# Editing a nanobody against a Pedobacter XRE family regulator

The starting design is a 123-residue nanobody modelled against an XRE family transcriptional regulator from Pedobacter, possibly a single domain of that protein. All structures and binding effects here are computed, not measured, and may be mistaken.

Target sequence: MKYKEMKLTFGQKFVLLRQIADRTEAETALLLKKRLDSYLKHEADFLYPTEALLRRTASLYGLSYQELLEFGEFD

Starting nanobody: QVQLVESGGGLAQAGGSLRLSCAASGRTSSIKLMAWFRQPPGKEREFVAAGYVRGDLAYYADSVKGRFTISRDNAKNTVYLQMNSLKPEDTAVYYCAASEGILGLSEGDYKYWGQGTQVTVSS

The two are predicted to dock like this:
Amino acid sequence: MKYKEMKLTFGQKFVLLRQIADRTEAETALLLKKRLDSYLKHEADFLYPTEALLRRTASLYGLSYQELLEFGEFD
Amino acid sequence: QVQLVESGGGLAQAGGSLRLSCAASGRTSSIKLMAWFRQPPGKEREFVAAGYVRGDLAYYADSVKGRFTISRDNAKNTVYLQMNSLKPEDTAVYYCAASEGILGLSEGDYKYWGQGTQVTVSS
Repeated sequence: MKYKEMKLTFGQKFVLLRQIADRTEAETALLLKKRLDSYLKHEADFLYPTEALLRRTASLYGLSYQELLEFGEFD
Repeated sequence: QVQLVESGGGLAQAGGSLRLSCAASGRTSSIKLMAWFRQPPGKEREFVAAGYVRGDLAYYADSVKGRFTISRDNAKNTVYLQMNSLKPEDTAVYYCAASEGILGLSEGDYKYWGQGTQVTVSS
């Protein structure tokens, strides 16, 4: 298993959380109430997520908003 | 219920290497994160490393970065800790832990624990 640097973009957070949850991109977009094409832009860091999307994402993965912001950050 | 069994502990010289294994059994499909903690003599148990079952993200304590590597064989439900460039300070009982959650920064995030395996590093 190859390890990455600890700082993650929002797109990287979306991808990793989806992979950890063992879901497809389409399943995740549906659960977040996003069109698939818009969701894929978030995964690719083409779109900056709104606070509302981040809070919905945190809720989807059982995280608080702060825990989502800190995901992948280890100190 | 999930059972975790550590193995691979023992004696090493400073600068040497050891590989620990942790075999998971039982209802393992809910496990998202597996980790290693250690308890040095006379000290509290401390985080060493954690890795997600899916994906390539792993975390390391600063004291072991660059020396220890966590890895996983999903077919065997086994996580490994490769310990290189061992120091006497690495002497501890090493514990495997597993979580059904996504967070794993502290001891309280882990529901399942092994019984531990002793690692002793001499000068």

Numbering runs sequentially along each chain, without an antibody scheme. The nanobody's CDR2 and CDR3 meet a largely hydrophobic target surface that includes Leu16, Ile20, Leu63, Phe71 and Phe74. Nanobody Arg54 and Asp56 form salt bridges with target Asp22 and Lys4, respectively. Each design edits the parent, the best nanobody so far, and is compared with it.

## 1. Positions 54 and 57

CDR2 takes two edits: arginine 54 to tyrosine and leucine 57 to phenylalanine. Arg54 pairs with target Asp22, and Leu57 touches target Leu16 and Phe71. Predicted binding is weaker, with no reliable pose. Tyrosine cannot form the salt bridge, but either edit could be responsible.

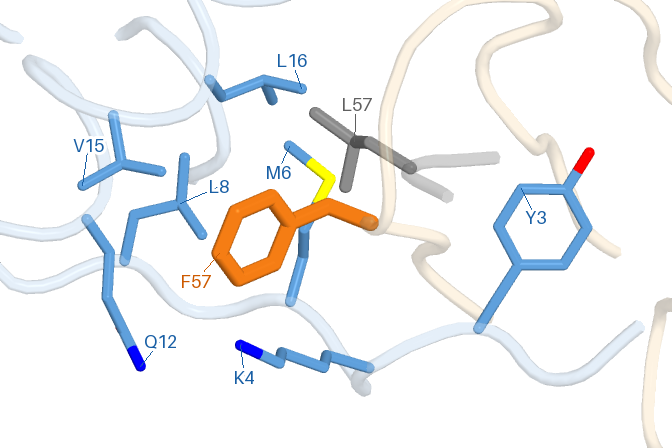
Leucine 57 to phenylalanine near target Leu8 and Leu16, with the old side chain gray, the new one orange and target residues blue. Here and below, any dashes link polar atoms that lie close in one sampled model; a bond that most other predictions lack is treated as absent in the text.

## 2. Position 105

The edit is leucine 105 to valine, at a CDR3 residue resting against target Phe74. The modelled interface deteriorates, and the pose becomes uncertain. Valine may be too short to cover the ring.

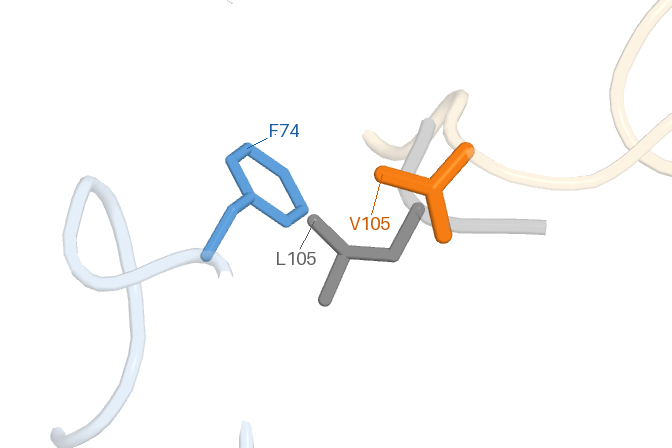
Leucine 105 to valine beside target Phe74.

## 3. Position 52

Tyrosine 52 to tryptophan enlarges a CDR2 ring that touches target Ile20 and Phe71. The result is a predicted loss, without a dependable pose. The bulkier indole may not fit there.

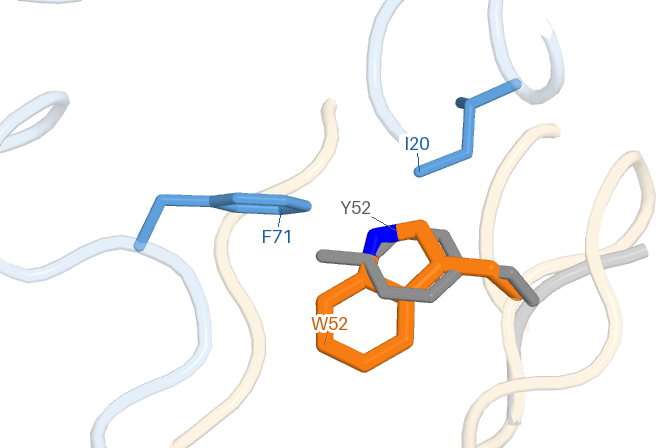
Tyrosine 52 to tryptophan, overlaid on the parent's pose, with target Ile20 and Phe71.

## 4. Positions 57 and 59

Leucine 57 to isoleucine accompanies tyrosine 59 to methionine. Leu57 meets target Leu16 and Phe71, while Tyr59 touches target Gly72 and Phe74 and hydrogen-bonds to the Gly72 backbone. Predicted affinity falls, and the placement is doubtful. Losing the hydroxyl or changing the branching at 57 could each contribute.

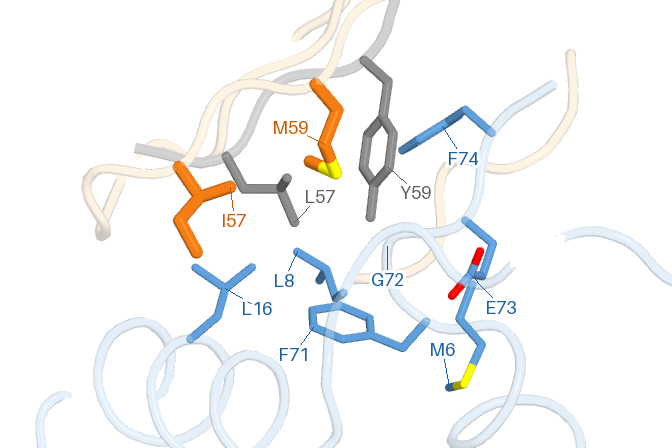
Leucine 57 to isoleucine and tyrosine 59 to methionine near target Leu16, Phe71, Gly72 and Phe74.

## 5. Positions 31 and 58

The edits are isoleucine 31 to threonine in CDR1 and alanine 58 to proline in CDR2. Ile31 has no lasting target contact, and Ala58 touches target Tyr3. The modelled interface improves, and this design becomes the parent. Neither new residue steadily touches the target, but the pose shifts and nanobody Leu57 reaches target Gly72. Proline may stiffen CDR2, though the threonine could matter too.

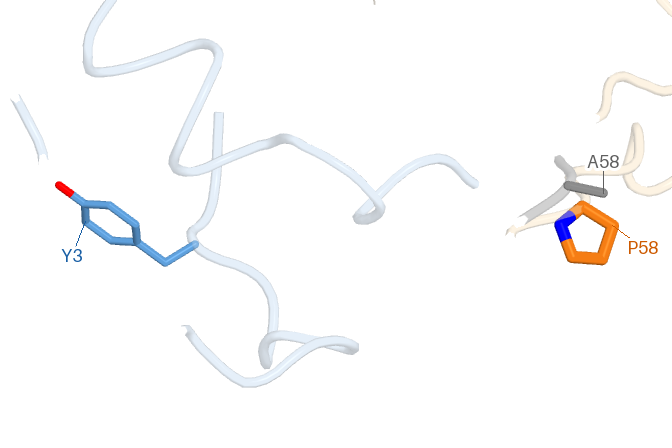
Alanine 58 to proline near target Tyr3.

## 6. Positions 32 and 57

Lysine 32 to aspartate in CDR1 joins leucine 57 to phenylalanine. Lys32 lies along target Ile20, and Leu57 touches target Leu16, Phe71 and Gly72. Predicted binding is much weaker, and no trustworthy pose emerges. Aspartate trades lysine's long carbon chain for a short acid beside a hydrophobic residue, but the ring at 57 is also suspect.

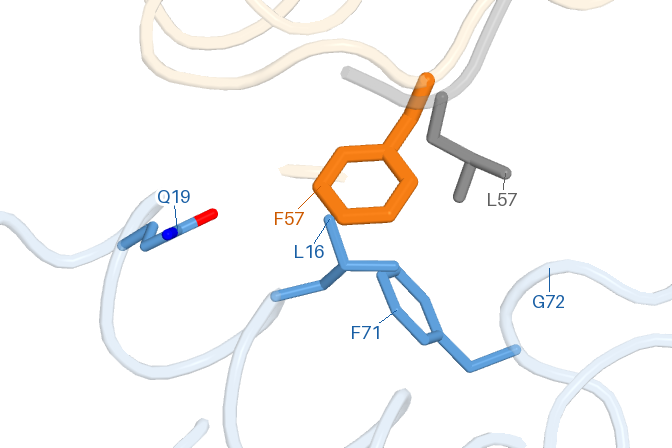
Leucine 57 to phenylalanine, overlaid on the parent's pose, with target Leu16, Phe71 and Gly72.

## 7. Position 55

Glycine 55 to valine adds a side chain where CDR2 only grazes target Leu16 and Gln19. Predicted affinity rises, and the edit is kept. Val55 nestles against target Leu16, Gln19 and Ile20, probably filling an empty space on that helix. Nanobody Arg54 gains target Gln19 and Ile20, and nanobody Lys65 hydrogen-bonds to the target's Asp75 backbone, while Leu57 releases target Leu16 and Gly72.

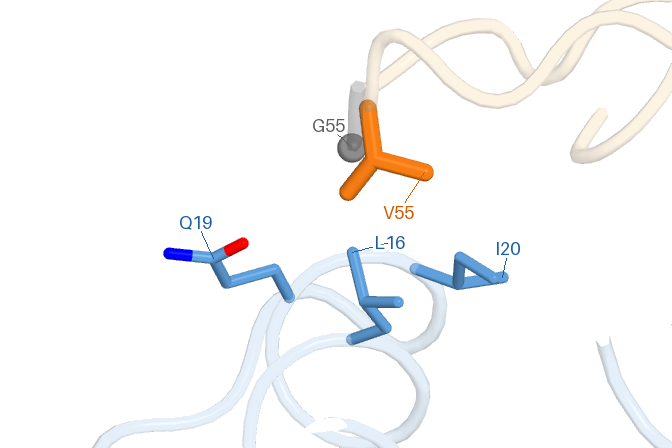
Glycine 55 to valine with target Leu16, Gln19 and Ile20.

## 8. Positions 59 and 102

Tyrosine 59 to leucine comes with isoleucine 102 to leucine. Tyr59 now touches only target Phe74, while CDR3's Ile102 sits among target Leu17, Ile20, Tyr61, Leu63 and Phe71. The predicted loss is large. Leu59 retains its contact, but Leu102 misses Phe71 and nanobody Lys65 leaves target Asp75. Leucine's branching may suit the pocket less well, though the edits cannot be separated.

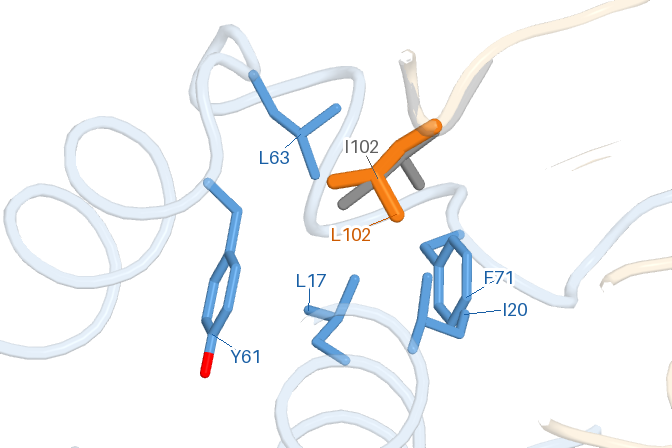
Isoleucine 102 to leucine among target Leu17, Ile20, Tyr61, Leu63 and Phe71.

## 9. Position 103

Leucine 103 to histidine alters a CDR3 residue touching target Leu63 and Glu67. Predicted binding is essentially unchanged, so the parent stays. His103 hydrogen-bonds to Glu67 but gives up Leu63, and nanobody Leu57 regains target Gly72. The gains and the loss seem to cancel.

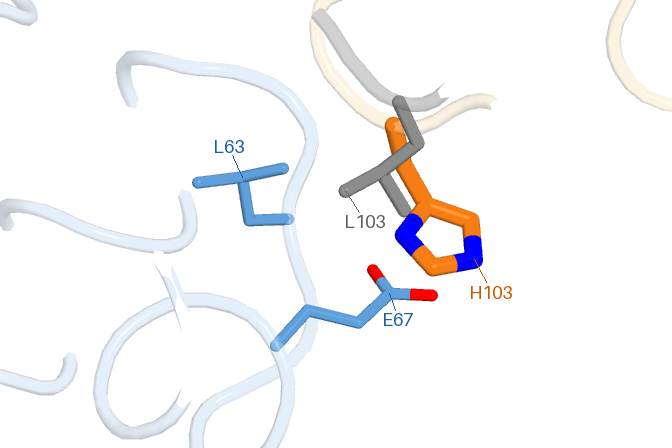
Leucine 103 to histidine beside target Leu63 and Glu67.

## 10. Positions 57 and 59

This design pairs leucine 57 to tryptophan with tyrosine 59 to phenylalanine, at residues touching target Phe71 and Phe74, respectively. The pair is computed to be unfavorable. Trp57 adds target Leu8, Leu16 and Gly72, and Phe59 holds Phe74. However, nanobody Tyr52 loses target Phe71, Arg54 loses target Gln19, and Lys65 loses its hydrogen bond. The indole may win its contacts by displacing its neighbors.

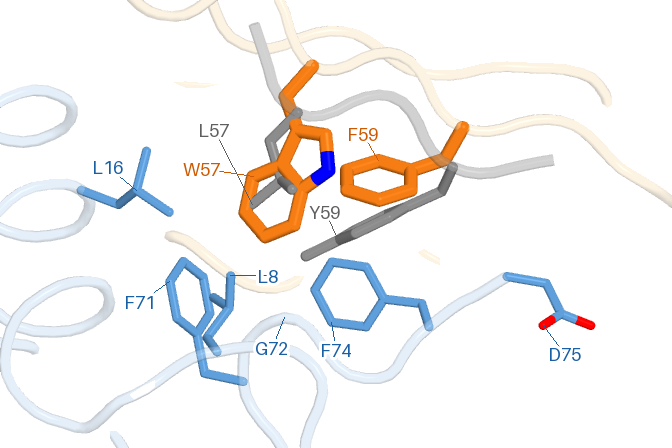
Leucine 57 to tryptophan and tyrosine 59 to phenylalanine with target Leu8, Leu16, Phe71 and Phe74.

## 11. Positions 105 and 107

CDR3 receives leucine 105 to tyrosine and glutamate 107 to proline. Leu105 touches target Phe74, and Glu107 has no steady partner. Predicted binding is stronger, and both edits carry forward. Tyr105 merely brushes Phe74 and Pro107 makes no lasting contact, but nanobody Leu57 and Leu103 now both reach Phe74, while Lys65 loses its hydrogen bond. The benefit may come from a reshaped loop, and neither edit can be credited alone.

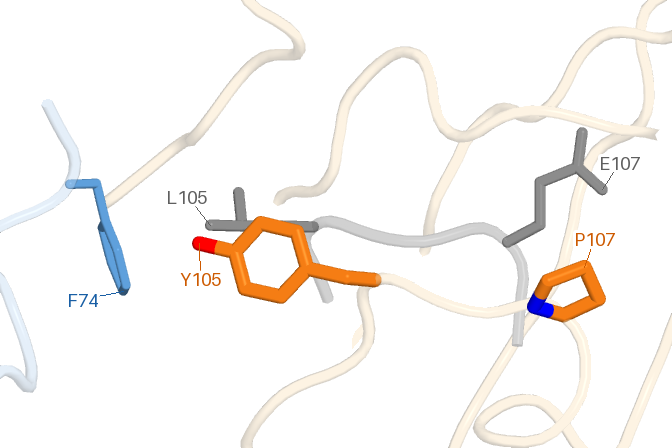
Leucine 105 to tyrosine and glutamate 107 to proline, with target Phe74.

## 12. Positions 55 and 57

Valine 55 to isoleucine is combined with leucine 57 to valine. Val55 touches target Leu16, Gln19 and Ile20, and Leu57 now spans target Phe71, Gly72 and Phe74. Predicted affinity falls sharply. Ile55 keeps the same partners, whereas Val57 retains only Phe74. Nanobody Arg54 also loses target Gln19, and Leu103 loses Phe74. The shortening at 57 is the likelier cause.

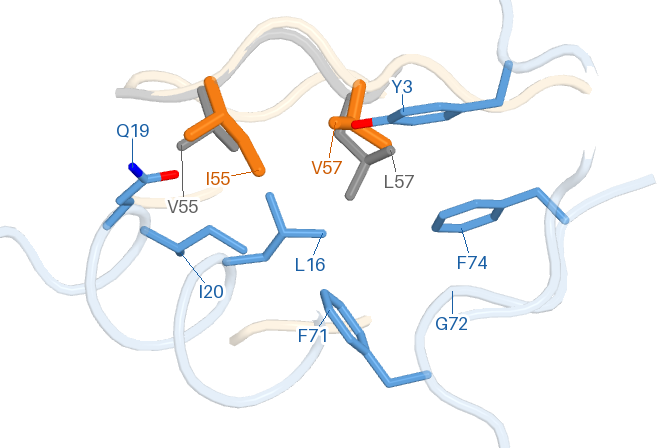
Valine 55 to isoleucine and leucine 57 to valine with target Leu16, Ile20, Phe71 and Phe74.

## 13. Position 57

Leucine 57 to threonine is the sole edit, at the residue spanning target Phe71, Gly72 and Phe74. The modelled interface deteriorates markedly. Like valine, threonine reaches only Phe74. Both are short and branch near the backbone, suggesting that this site needs leucine's reach and shape.

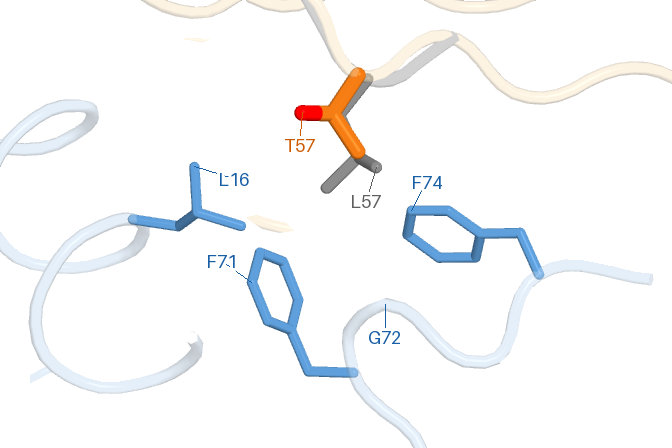
Leucine 57 to threonine with target Phe71, Gly72 and Phe74.

## 14. Positions 54 and 103

Arginine 54 to tyrosine goes with leucine 103 to isoleucine. Besides its salt bridge to target Asp22, Arg54 touches target Gln19 and Ile20 and hydrogen-bonds to the Ile20 backbone. Leu103 touches target Leu63, Glu67 and Phe74. The pair is computed to be strongly unfavorable. Tyr54 loses both polar bonds and Gln19, and Ile103 keeps only Phe74, so both edits plausibly contribute.

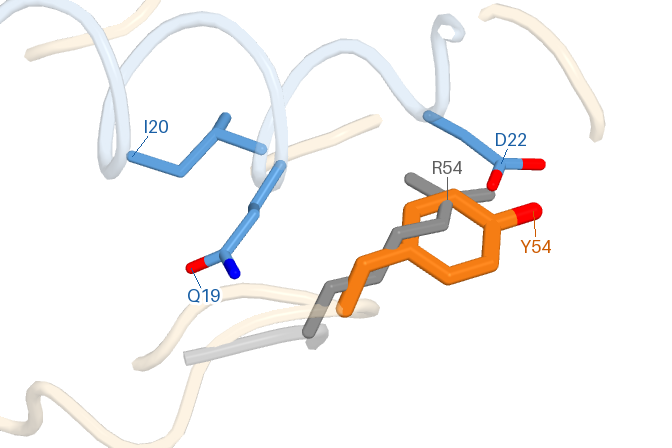
Arginine 54 to tyrosine with target Gln19, Ile20 and Asp22.

## 15. Position 111

Lysine 111 to alanine trims a CDR3 residue with no steady target contact. Predicted affinity holds about level, and the edit is not kept. Alanine makes no lasting contact either, so this charge appears to matter little.

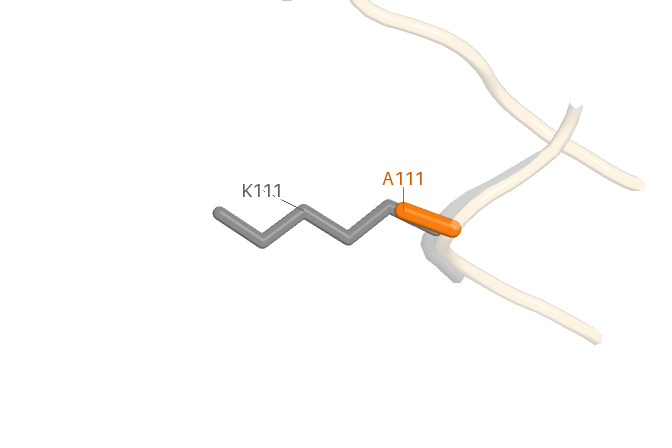
Lysine 111 to alanine, with no target residue near enough to draw.

## 16. Positions 30 and 111

Serine 30 to glycine in CDR1 is paired with lysine 111 to alanine. Neither original residue steadily touches the target. The modelled interface is about as good as before, and the parent stands. Both replacements also lack lasting contacts, which probably explains the indifference.

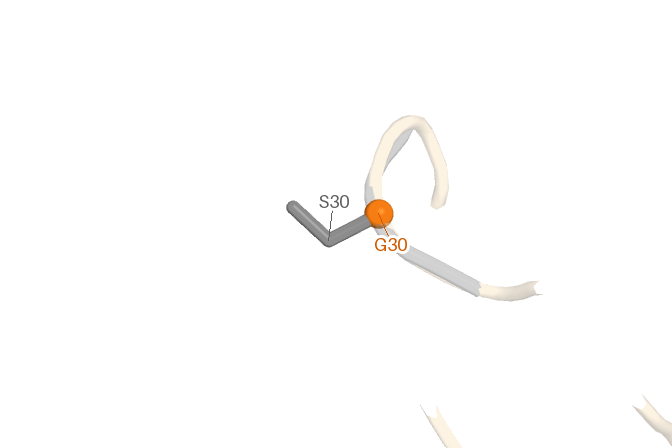
Serine 30 to glycine, with no target residue in drawing range.

## 17. Positions 59 and 102

The edits are tyrosine 59 to methionine and isoleucine 102 to leucine. Tyr59 touches target Phe74, and Ile102 meets target Ile20, Tyr61, Leu63 and Phe71. Predicted binding is far weaker. Met59 keeps Phe74, but Leu102 loses Leu63 and Phe71. Nanobody Tyr105 gains Phe74 as Leu103 loses it, and Lys32 loses a contact with target Ala21. Leucine again appears to fit the pocket poorly, although Tyr59 is replaced both times.

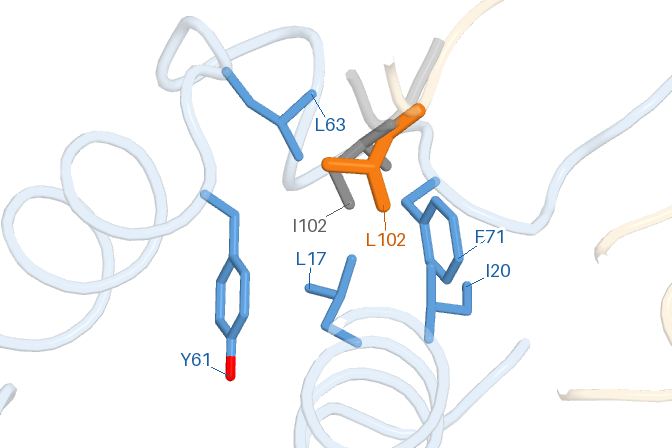
Isoleucine 102 to leucine with target Ile20, Tyr61, Leu63 and Phe71.

## The best design

Design 11 is the best overall, with a confidently modelled interface and much stronger predicted binding than the start. It carries isoleucine 31 to threonine, glycine 55 to valine, alanine 58 to proline, leucine 105 to tyrosine and glutamate 107 to proline.

Final nanobody: QVQLVESGGGLAQAGGSLRLSCAASGRTSSTKLMAWFRQPPGKEREFVAAGYVRVDLPYYADSVKGRFTISRDNAKNTVYLQMNSLKPEDTAVYYCAASEGILGYSPGDYKYWGQGTQVTVSS

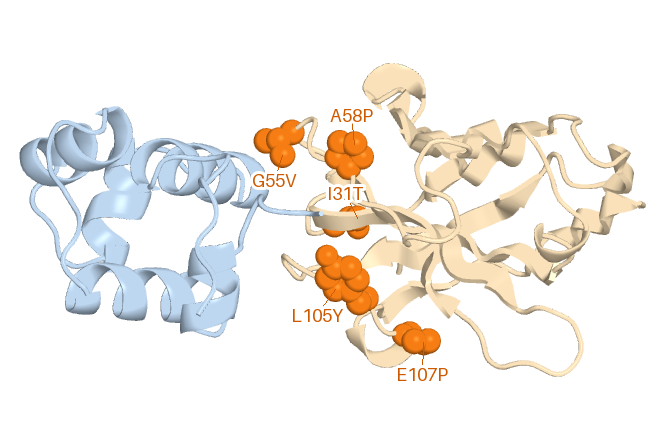
The final complex, with the target pale blue, the nanobody pale orange and side chains differing from the start as orange spheres.

## What this target wants

The predictions favor closely fitted hydrophobic side chains. The clearest cases, each isolated by a single edit, are nanobody Val55 against the target's Leu16, Gln19 and Ile20, and Leu57 across its Phe71, Gly72 and Phe74. Nanobody Tyr52 is preferred to tryptophan beside target Ile20 and Phe71.

Paired edits suggest keeping nanobody Ile102 in the pocket formed by target Ile20, Tyr61, Leu63 and Phe71, along with Tyr59 on target Phe74, Lys32 along target Ile20 and positively charged Arg54 opposite target Asp22. Position 103 accepts leucine or a histidine that bonds to target Glu67. Prolines at 58 and 107 are favored together with their companion edits, while positions 30 and 111 seem tolerant.

The predictions argue against valine at 105 and short side chains at 57. With less certainty, they also disfavor isoleucine or aromatic rings at 57, isoleucine at 103, aspartate at 32 and giving up the salt bridge at 54.